Biochemist: The target is a protein-tyrosine-phosphatase from Puniceispirillum: MSIDKPFWNRLDIASLDGADKTGNLGAVLLASCPGLRAHSTATDSDIKDDVERLAAAGADFVLSLIEADDRTRLGVTALDDMIAAVGLENASFPIRDHGVPPKEQTTELEQLLDGVEARIRNGKTIVIHCQAGLGRTGMIAGILLRRFGIDGETAIKTIRQIRLGSIETSAQEDFVKGWG

The starting design is a 75-residue minibinder: MSLSERALELFREYFGDDYSEEEIRELVEDMLERFEDANDEEELMEAYREWTKDMDDEERYRAFNAAFELLREAR

Modelled complex:
Amino acid sequence: MSIDKPFWNRLDIASLDGADKTGNLGAVLLASCPGLRAHSTATDSDIKDDVERLAAAGADFVLSLIEADDRTRLGVTALDDMIAAVGLENASFPIRDHGVPPKEQTTELEQLLDGVEARIRNGKTIVIHCQAGLGRTGMIAGILLRRFGIDGETAIKTIRQIRLGSIETSAQEDFVKGWG
Amino acid sequence: MSLSERALELFREYFGDDYSEEEIRELVEDMLERFEDANDEEELMEAYREWTKDMDDEERYRAFNAAFELLREAR
């Protein structure tokens, strides 16, 4: 099992022109779901390996965007336990595949992102993942860049430069652009 | 190994259960043609969207990983 190539891309907000750089900024890792391989559902060994790779890369906190049914389908029901086993914190904010958060969840999302932002400003490295690490992951990363003062168009462009294919649907683009 | 040979190897890994050898070859050839014409990240994103527009989510996941791994190696 090769560990030469990360399944994530690193977003360093401190390197972005126009970002609010208050604090000692950590990083964001935009990732696919730990444990996934080309043609198979995840095994517990693959999940463990990938979670350990995130920890070795300096991750402190994992934000999971997959739904409960996705966890069963992908074979990653042990994911939260394995994240905890390596000493990482995590939270879940499930978003429907290809979807956006429903409007009634806006307060919950804002509170979650308050905690994520505070961690980044305190030097922590945050992992954001869904299944592919593209649509839902890119959308939430875009919202996070908005909170650091980057406009929606620039946030989308930046995230796509870092992880090609991010923010898959026009609804997800509109969510990033319309945030706030 | 050539870029085309490496691309075919990666795509067999990701698509071999669902696609015939001829379908994989066509998919790779289409990708390479589109990506070679892209001159910046915006054009590359547009090429990726057009290349994957008829794929479902699982196919897009596989396409992203195969293409991205290829691009990282070519770097």

How does it sit?

Structural biologist: Every structure and outcome here is computed by a prediction model, with no binding measured. The binder rests mostly on target loops. Its helix 1 reaches target Ala38 and His39, helix 3 lies along the stretch from Arg160 to Gly165, and helix 4 spans target Leu36, His98, Gln131 and Leu134.

Biochemist: The first mutant has tyrosine 14 to arginine, tyrosine 48 to lysine, arginine 60 to asparagine and phenylalanine 64 to tyrosine. Originally these touch target Ala38, Gly165, His98 and the Leu134–Arg163–Leu164 patch, respectively. Should I expect binding to stay intact or change?

Structural biologist: Expect a change for the worse. The model cannot place this mutant reliably, and no single substitution can be blamed.

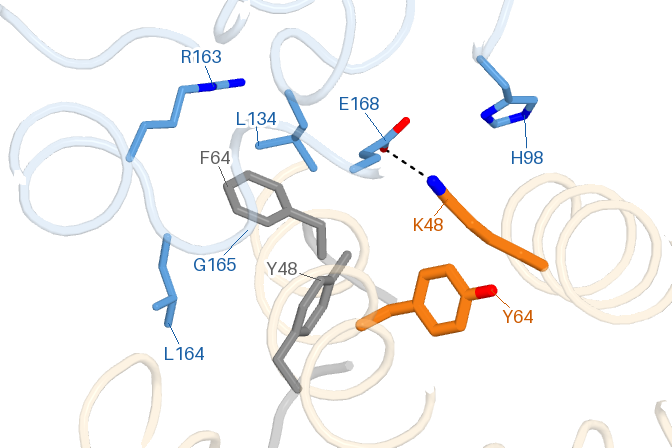
Phenylalanine 64 to tyrosine and tyrosine 48 to lysine near target Leu134, Leu164 and Gly165, with old side chains gray, new ones orange and target residues blue. Here and below, any dashes link polar atoms that lie close in one sampled model; the text follows the consensus of the predictions, so the two can differ.

Biochemist: Back on the starting design, take tyrosine 14 to serine, at target Ala38, and phenylalanine 64 to methionine, at the leucine patch. Does that stick better?

Structural biologist: No, predicted binding is worse, with no dependable pose. Both substitutions remove an aromatic ring, so lost packing is a plausible cause.

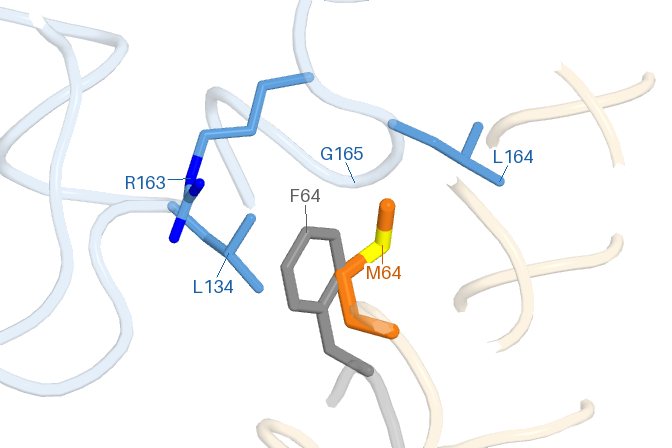
Phenylalanine 64 to methionine beside target Leu134, Arg163, Leu164 and Gly165.

Biochemist: Consider glutamate 13 to aspartate, arginine 49 to glutamine, glutamate 58 to glutamine and arginine 72 to alanine. The old residues have, in order, a backbone hydrogen bond to target His39, a salt bridge to Glu173, a hydrogen bond to Gln131 and contact with Lys5. Does this mutant hold on more tightly?

Structural biologist: Seemingly not; its modelled grip loosens and its placement is uncertain. The salt bridge cannot survive, but its share of the loss is unknown.

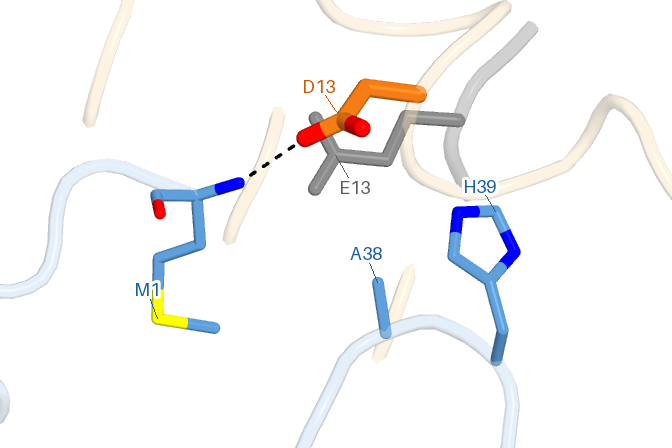
Glutamate 13 to aspartate near target Met1, Ala38 and His39.

Biochemist: Is glutamate 13 to alanine with arginine 60 to glutamate predicted to strengthen or weaken binding? The originals hydrogen-bond to target His39 and His98.

Structural biologist: To weaken it, leaving no trustworthy pose. Reversing the charge at 60 may be unfavorable near target Asp97, though it isn't tested alone.

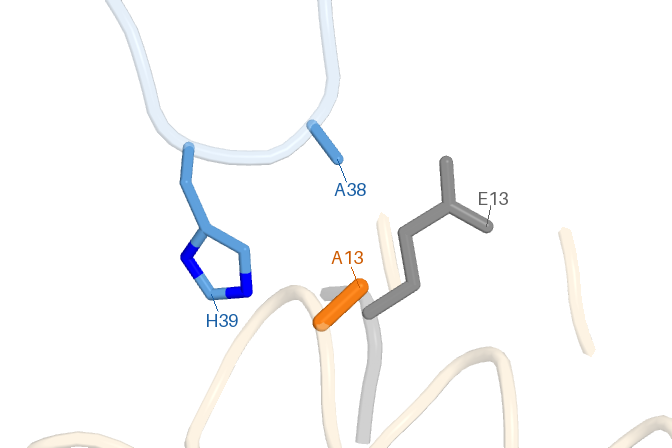
Glutamate 13 to alanine, laid onto the earlier pose, near target Ala38 and His39.

Biochemist: What is the net effect of aspartate 17 to tyrosine? That loop residue only grazes target His39.

Structural biologist: Essentially none is predicted. The ring does lie against the histidine, but that apparently adds little here, so the starting design stays.

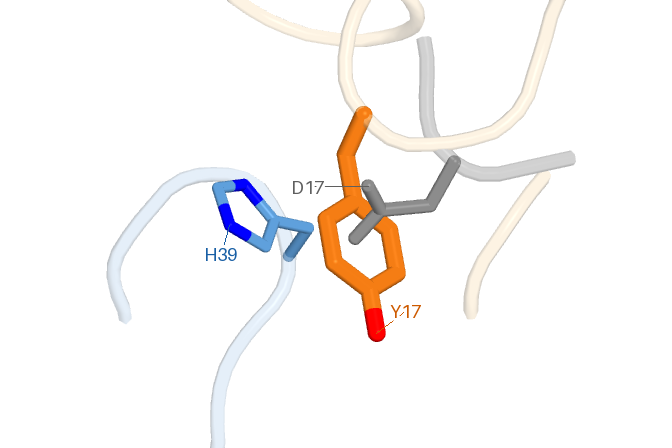
Aspartate 17 to tyrosine beside target His39.

Biochemist: Now phenylalanine 15 to serine, glutamate 41 to glutamine, leucine 44 to valine and aspartate 57 to threonine. Phe15 has no lasting target contact, Glu41 meets target Gln161, Leu44 meets target Leu164, and Asp57 hydrogen-bonds to target His98. Is stronger binding predicted?

Structural biologist: No, it appears weaker, and the docking is unresolved. Shrinking two hydrophobic residues might cost packing within the binder or against the target.

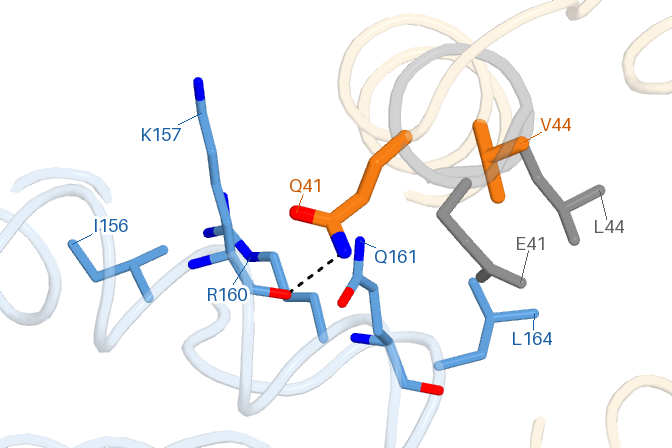
Glutamate 41 to glutamine and leucine 44 to valine near target Arg160, Gln161 and Leu164.

Biochemist: Should glutamate 58 to lysine change binding? The glutamate hydrogen-bonds to target Gln131.

Structural biologist: It should leave binding intact, by prediction. Lysine only brushes Gln131, while binder Asp57 gains a salt bridge to target Arg73, and binder Tyr48 and Arg49 reach target Leu134 and Glu168. These may offset the lost bond. The substitution isn't kept.

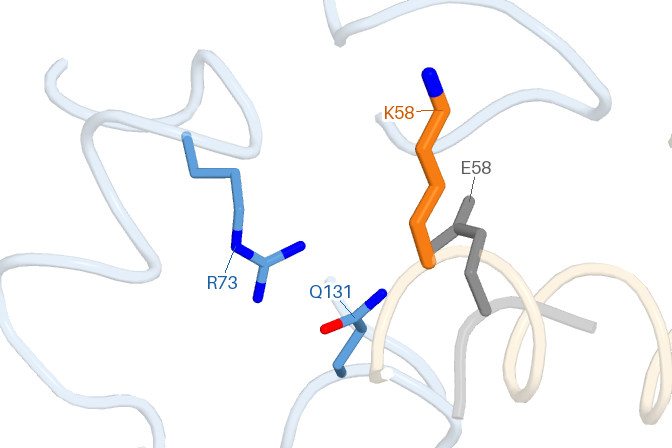
Glutamate 58 to lysine near target Arg73 and Gln131.

Biochemist: Take glutamate 13 to glutamine, tyrosine 61 to proline, arginine 62 to lysine and phenylalanine 68 to tyrosine. Glu13 bonds to target His39, Tyr61 rests on target Leu36, Gln131 and Ala132, and the other two skim target Ala38 and Asn9. Does it stick better?

Structural biologist: No, it is modelled as worse, without a credible pose. Proline is a suspect, since it removes a broad contact and tends to break helices, but four things change together.

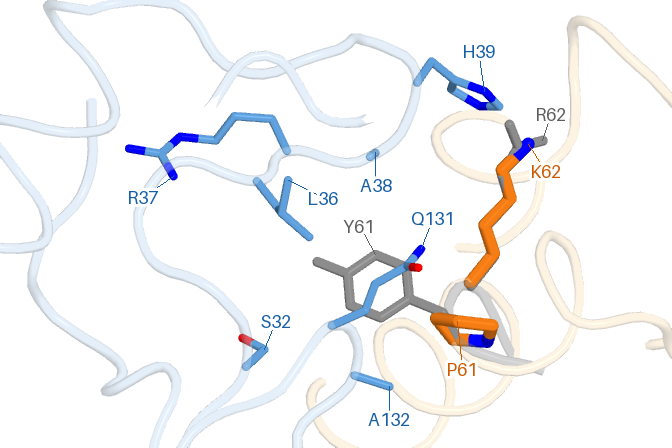
Tyrosine 61 to proline and arginine 62 to lysine, laid onto the earlier pose, near target Leu36, Ala38, Gln131 and Ala132.

Biochemist: Does phenylalanine 64 to tyrosine alone hold on more tightly? That is the helix 4 ring on target Leu134, Arg163 and Leu164.

Structural biologist: Seemingly yes, by a large predicted margin, making it the best design so far. The ring keeps Leu134, now meets target Gly165 and Glu168, and hydrogen-bonds to the backbone of target Gly135 and Gly165. Binder Tyr48 also bonds to Glu168, while binder Asp57 loses target His98. The hydroxyl probably anchors the ring to exposed backbone. The first mutant's loss therefore seems to involve its other substitutions.

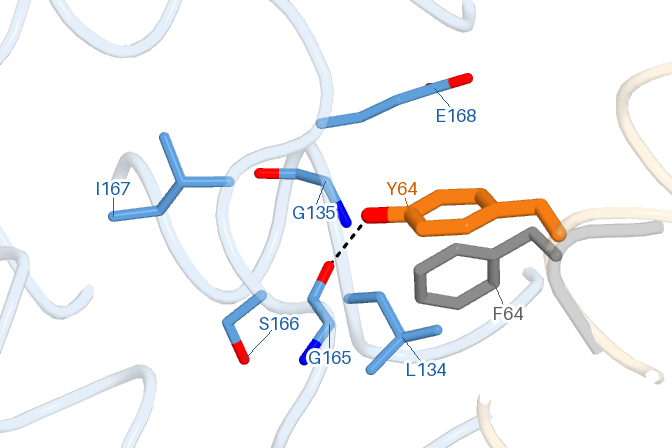
Phenylalanine 64 to tyrosine, with the old binder laid onto the new pose, near target Leu134, Gly135, Gly165 and Glu168.

Biochemist: With Tyr64 carried forward, does methionine 45 to aspartate strengthen or weaken binding? The methionine lies against target Arg160, Gly165 and Glu168.

Structural biologist: It is predicted to weaken it, and is set aside. Aspartate forms a salt bridge with Arg160 and a hydrogen bond to the Gly165 backbone, but the binder shifts. Its Asp17 gains target His39, while its Glu13 and Glu41 lose contacts. In this setting, the gains may not cover the losses.

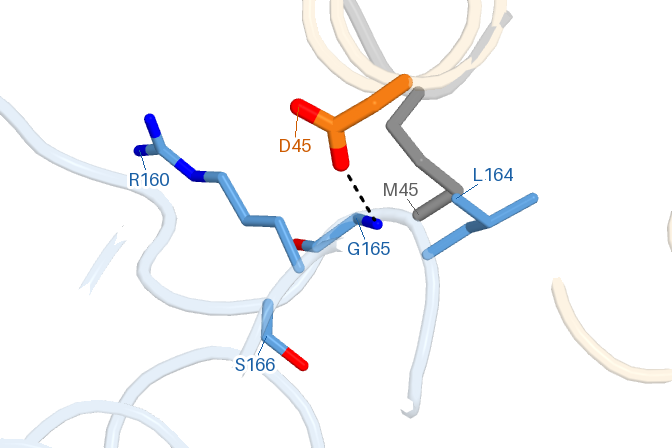
Methionine 45 to aspartate, with the old binder laid onto the new pose, near target Arg160, Leu164 and Gly165.

Biochemist: What is the net effect of tyrosine 14 to glutamate with glutamate 41 to glutamine? Tyr14 sits on target Ala38, and Glu41 now on target Arg160 and Leu164.

Structural biologist: A large predicted loss, with no reliable placement. Putting a charge where a ring covers alanine could contribute, as could removing an acid beside arginine.

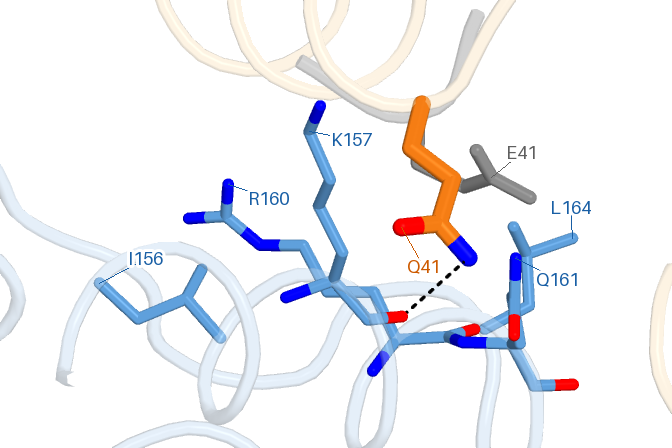
Glutamate 41 to glutamine near target Arg160, Gln161 and Leu164.

Biochemist: Another mutant combines aspartate 17 to tyrosine, methionine 45 to aspartate, aspartate 54 to asparagine and aspartate 57 to alanine. Asp17 and Asp54 have no steady partner, Met45 lies on target Arg160, Gly165 and Glu168, and Asp57 grazes target His98. Is stronger binding predicted?

Structural biologist: Yes, it appears stronger, and all four substitutions enter the best design so far. The pose shifts. Tyr17 settles on target His39, Asp45 again bonds to Arg160 and the Gly165 backbone, Ala57 lightly touches target Arg73, Asp97 and Gln131, and Asn54 has no regular contact. Since Asp45 alone fares worse, its value seems to depend on its companions. Perhaps Tyr17 suits the shifted pose, or removing negative charge near Asp97 helps.

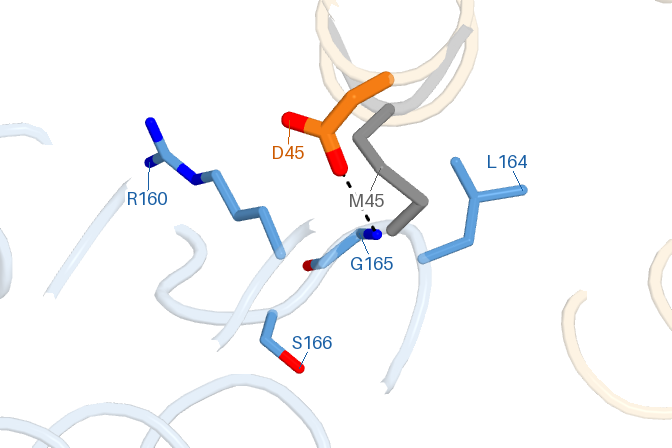
Methionine 45 to aspartate, with the old binder laid onto the new pose, beside target Arg160, Leu164, Gly165 and Ser166.

Biochemist: On that design, should glutamate 41 to glutamine alone change binding? Glu41 now makes only slight contact with target Gln161.

Structural biologist: The model says yes, for the worse, so glutamate stays. Glutamine sits more fully on Gln161 and binder Leu44 gains target Leu164, so contacts don't explain it. The negative charge may matter near target Lys157 and Arg160.

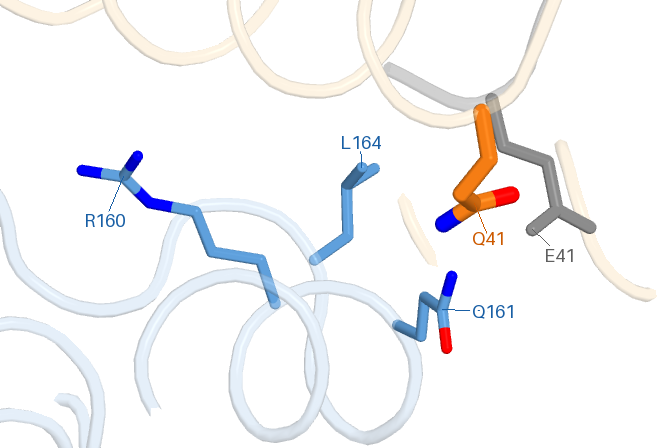
Glutamate 41 to glutamine beside target Arg160, Gln161 and Leu164.

Biochemist: Do tyrosine 48 to phenylalanine and arginine 72 to glutamate make it stick better? Tyr48 covers target Leu164 and Gly165, and Arg72 presses against the like-charged target Lys5.

Structural biologist: Yes, predicted binding improves, giving a new best design so far. Phe48 adds target Leu134 to its contacts, Glu72 hardly touches Lys5, and binder Ala57 settles on target Gln131, though binder Glu58 loses a salt bridge to target Arg73. Better hydrophobic packing, relieved repulsion or both could be responsible.

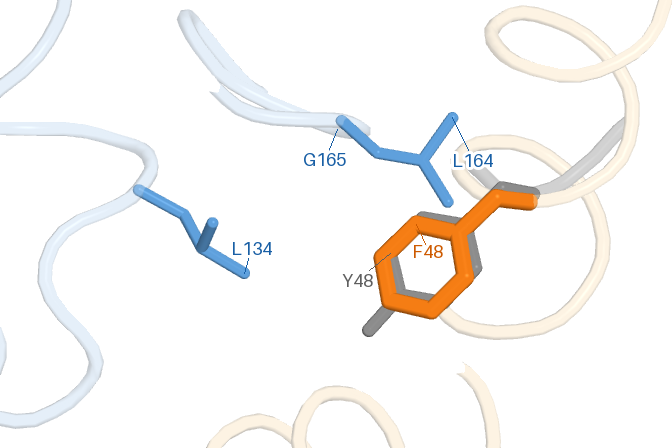
Tyrosine 48 to phenylalanine against target Leu134, Leu164 and Gly165.

Biochemist: Keeping both, take glutamate 42 to aspartate, phenylalanine 48 to leucine, glutamate 58 to serine and arginine 62 to glutamine. Phe48 covers the target leucines, while the others just skim target Lys157, Gln131 and Ala38. Does it hold more tightly?

Structural biologist: Seemingly not; the predicted grip loosens greatly and no pose is convincing. Phe48 has the most contact to lose, though the cause isn't isolated.

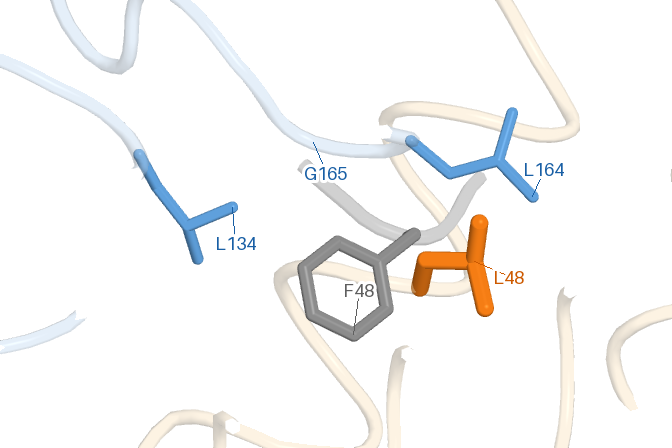
Phenylalanine 48 to leucine near target Leu134, Leu164 and Gly165.

Biochemist: Does aspartate 45 to methionine with alanine 57 to glycine strengthen or weaken binding? Asp45 bonds to target Arg160 and Gly165, and Ala57 rests on target Gln131.

Structural biologist: It is predicted to weaken it sharply, with the pose in doubt. Methionine serves in earlier designs, but this one may depend on aspartate's bonds. Glycine could also loosen helix 4.

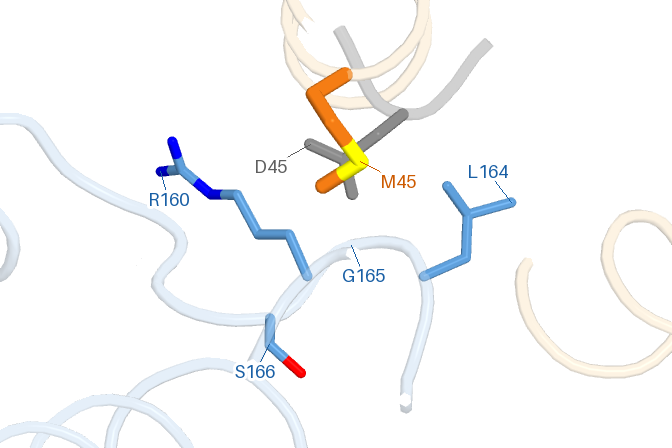
Aspartate 45 to methionine near target Arg160, Leu164 and Gly165.

Biochemist: And the net effect of aspartate 45 to glycine with alanine 57 to asparagine, starting from those same contacts?

Structural biologist: A large computed loss. Asn57 meets target Asp97 and hydrogen-bonds to Gln131, but Gly45 loses both polar bonds and only brushes target Leu164. Binder Phe48 also loses Leu164, and binder Tyr61 loses target Arg37. Losing the aspartate anchor is a likely contributor, although position 57 changes too.

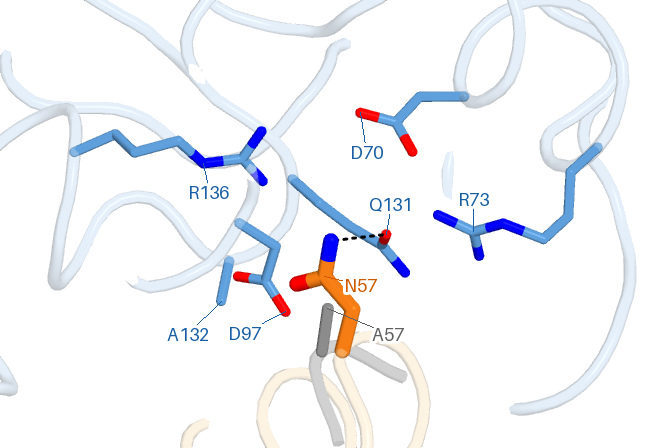
Alanine 57 to asparagine near target Arg73, Asp97 and Gln131.

Biochemist: Which design is best overall?

Structural biologist: The one with Tyr17, Asp45, Phe48, Asn54, Ala57, Tyr64 and Glu72, predicted to bind far better than the start, with a confidently modelled interface: MSLSERALELFREYFGYDYSEEEIRELVEDMLERFEDANDEEELDEAFREWTKNMDAEERYRAYNAAFELLEEAR

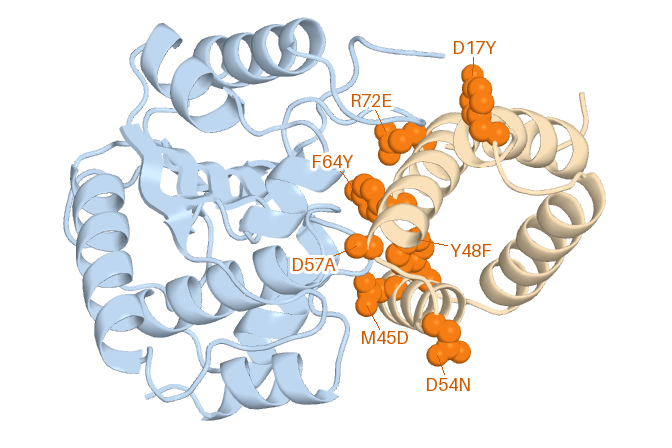
The final complex, with the target pale blue, the binder pale orange and side chains that differ from the start as orange spheres.

Biochemist: What does this target want from a binder?

Structural biologist: The predictions favor aromatic rings on its loops. Binder Phe48 and Tyr64 cover target Leu134 and Leu164. Tyrosine at 64 is the clearest single gain, although in the final pose its hydrogen bond goes to target Asn9. Binder Tyr61 lies across target Leu36, Arg37 and Ala132, while binder Tyr14 and Tyr17 cover target Ala38 and His39.

Around the rings, they favor matched charges. Binder Asp45 pairs with target Arg160, though it is favored only alongside other substitutions, and binder Arg60 pairs with target Asp97 and Glu168. Glutamate is preferred at 41, and a small alanine fits at 57.

They argue against neutralizing Glu41 and, less firmly because those substitutions come in groups, against removing the rings at 14, 48, 61 or 64, replacing Arg60, or putting proline or glycine in the contact helices.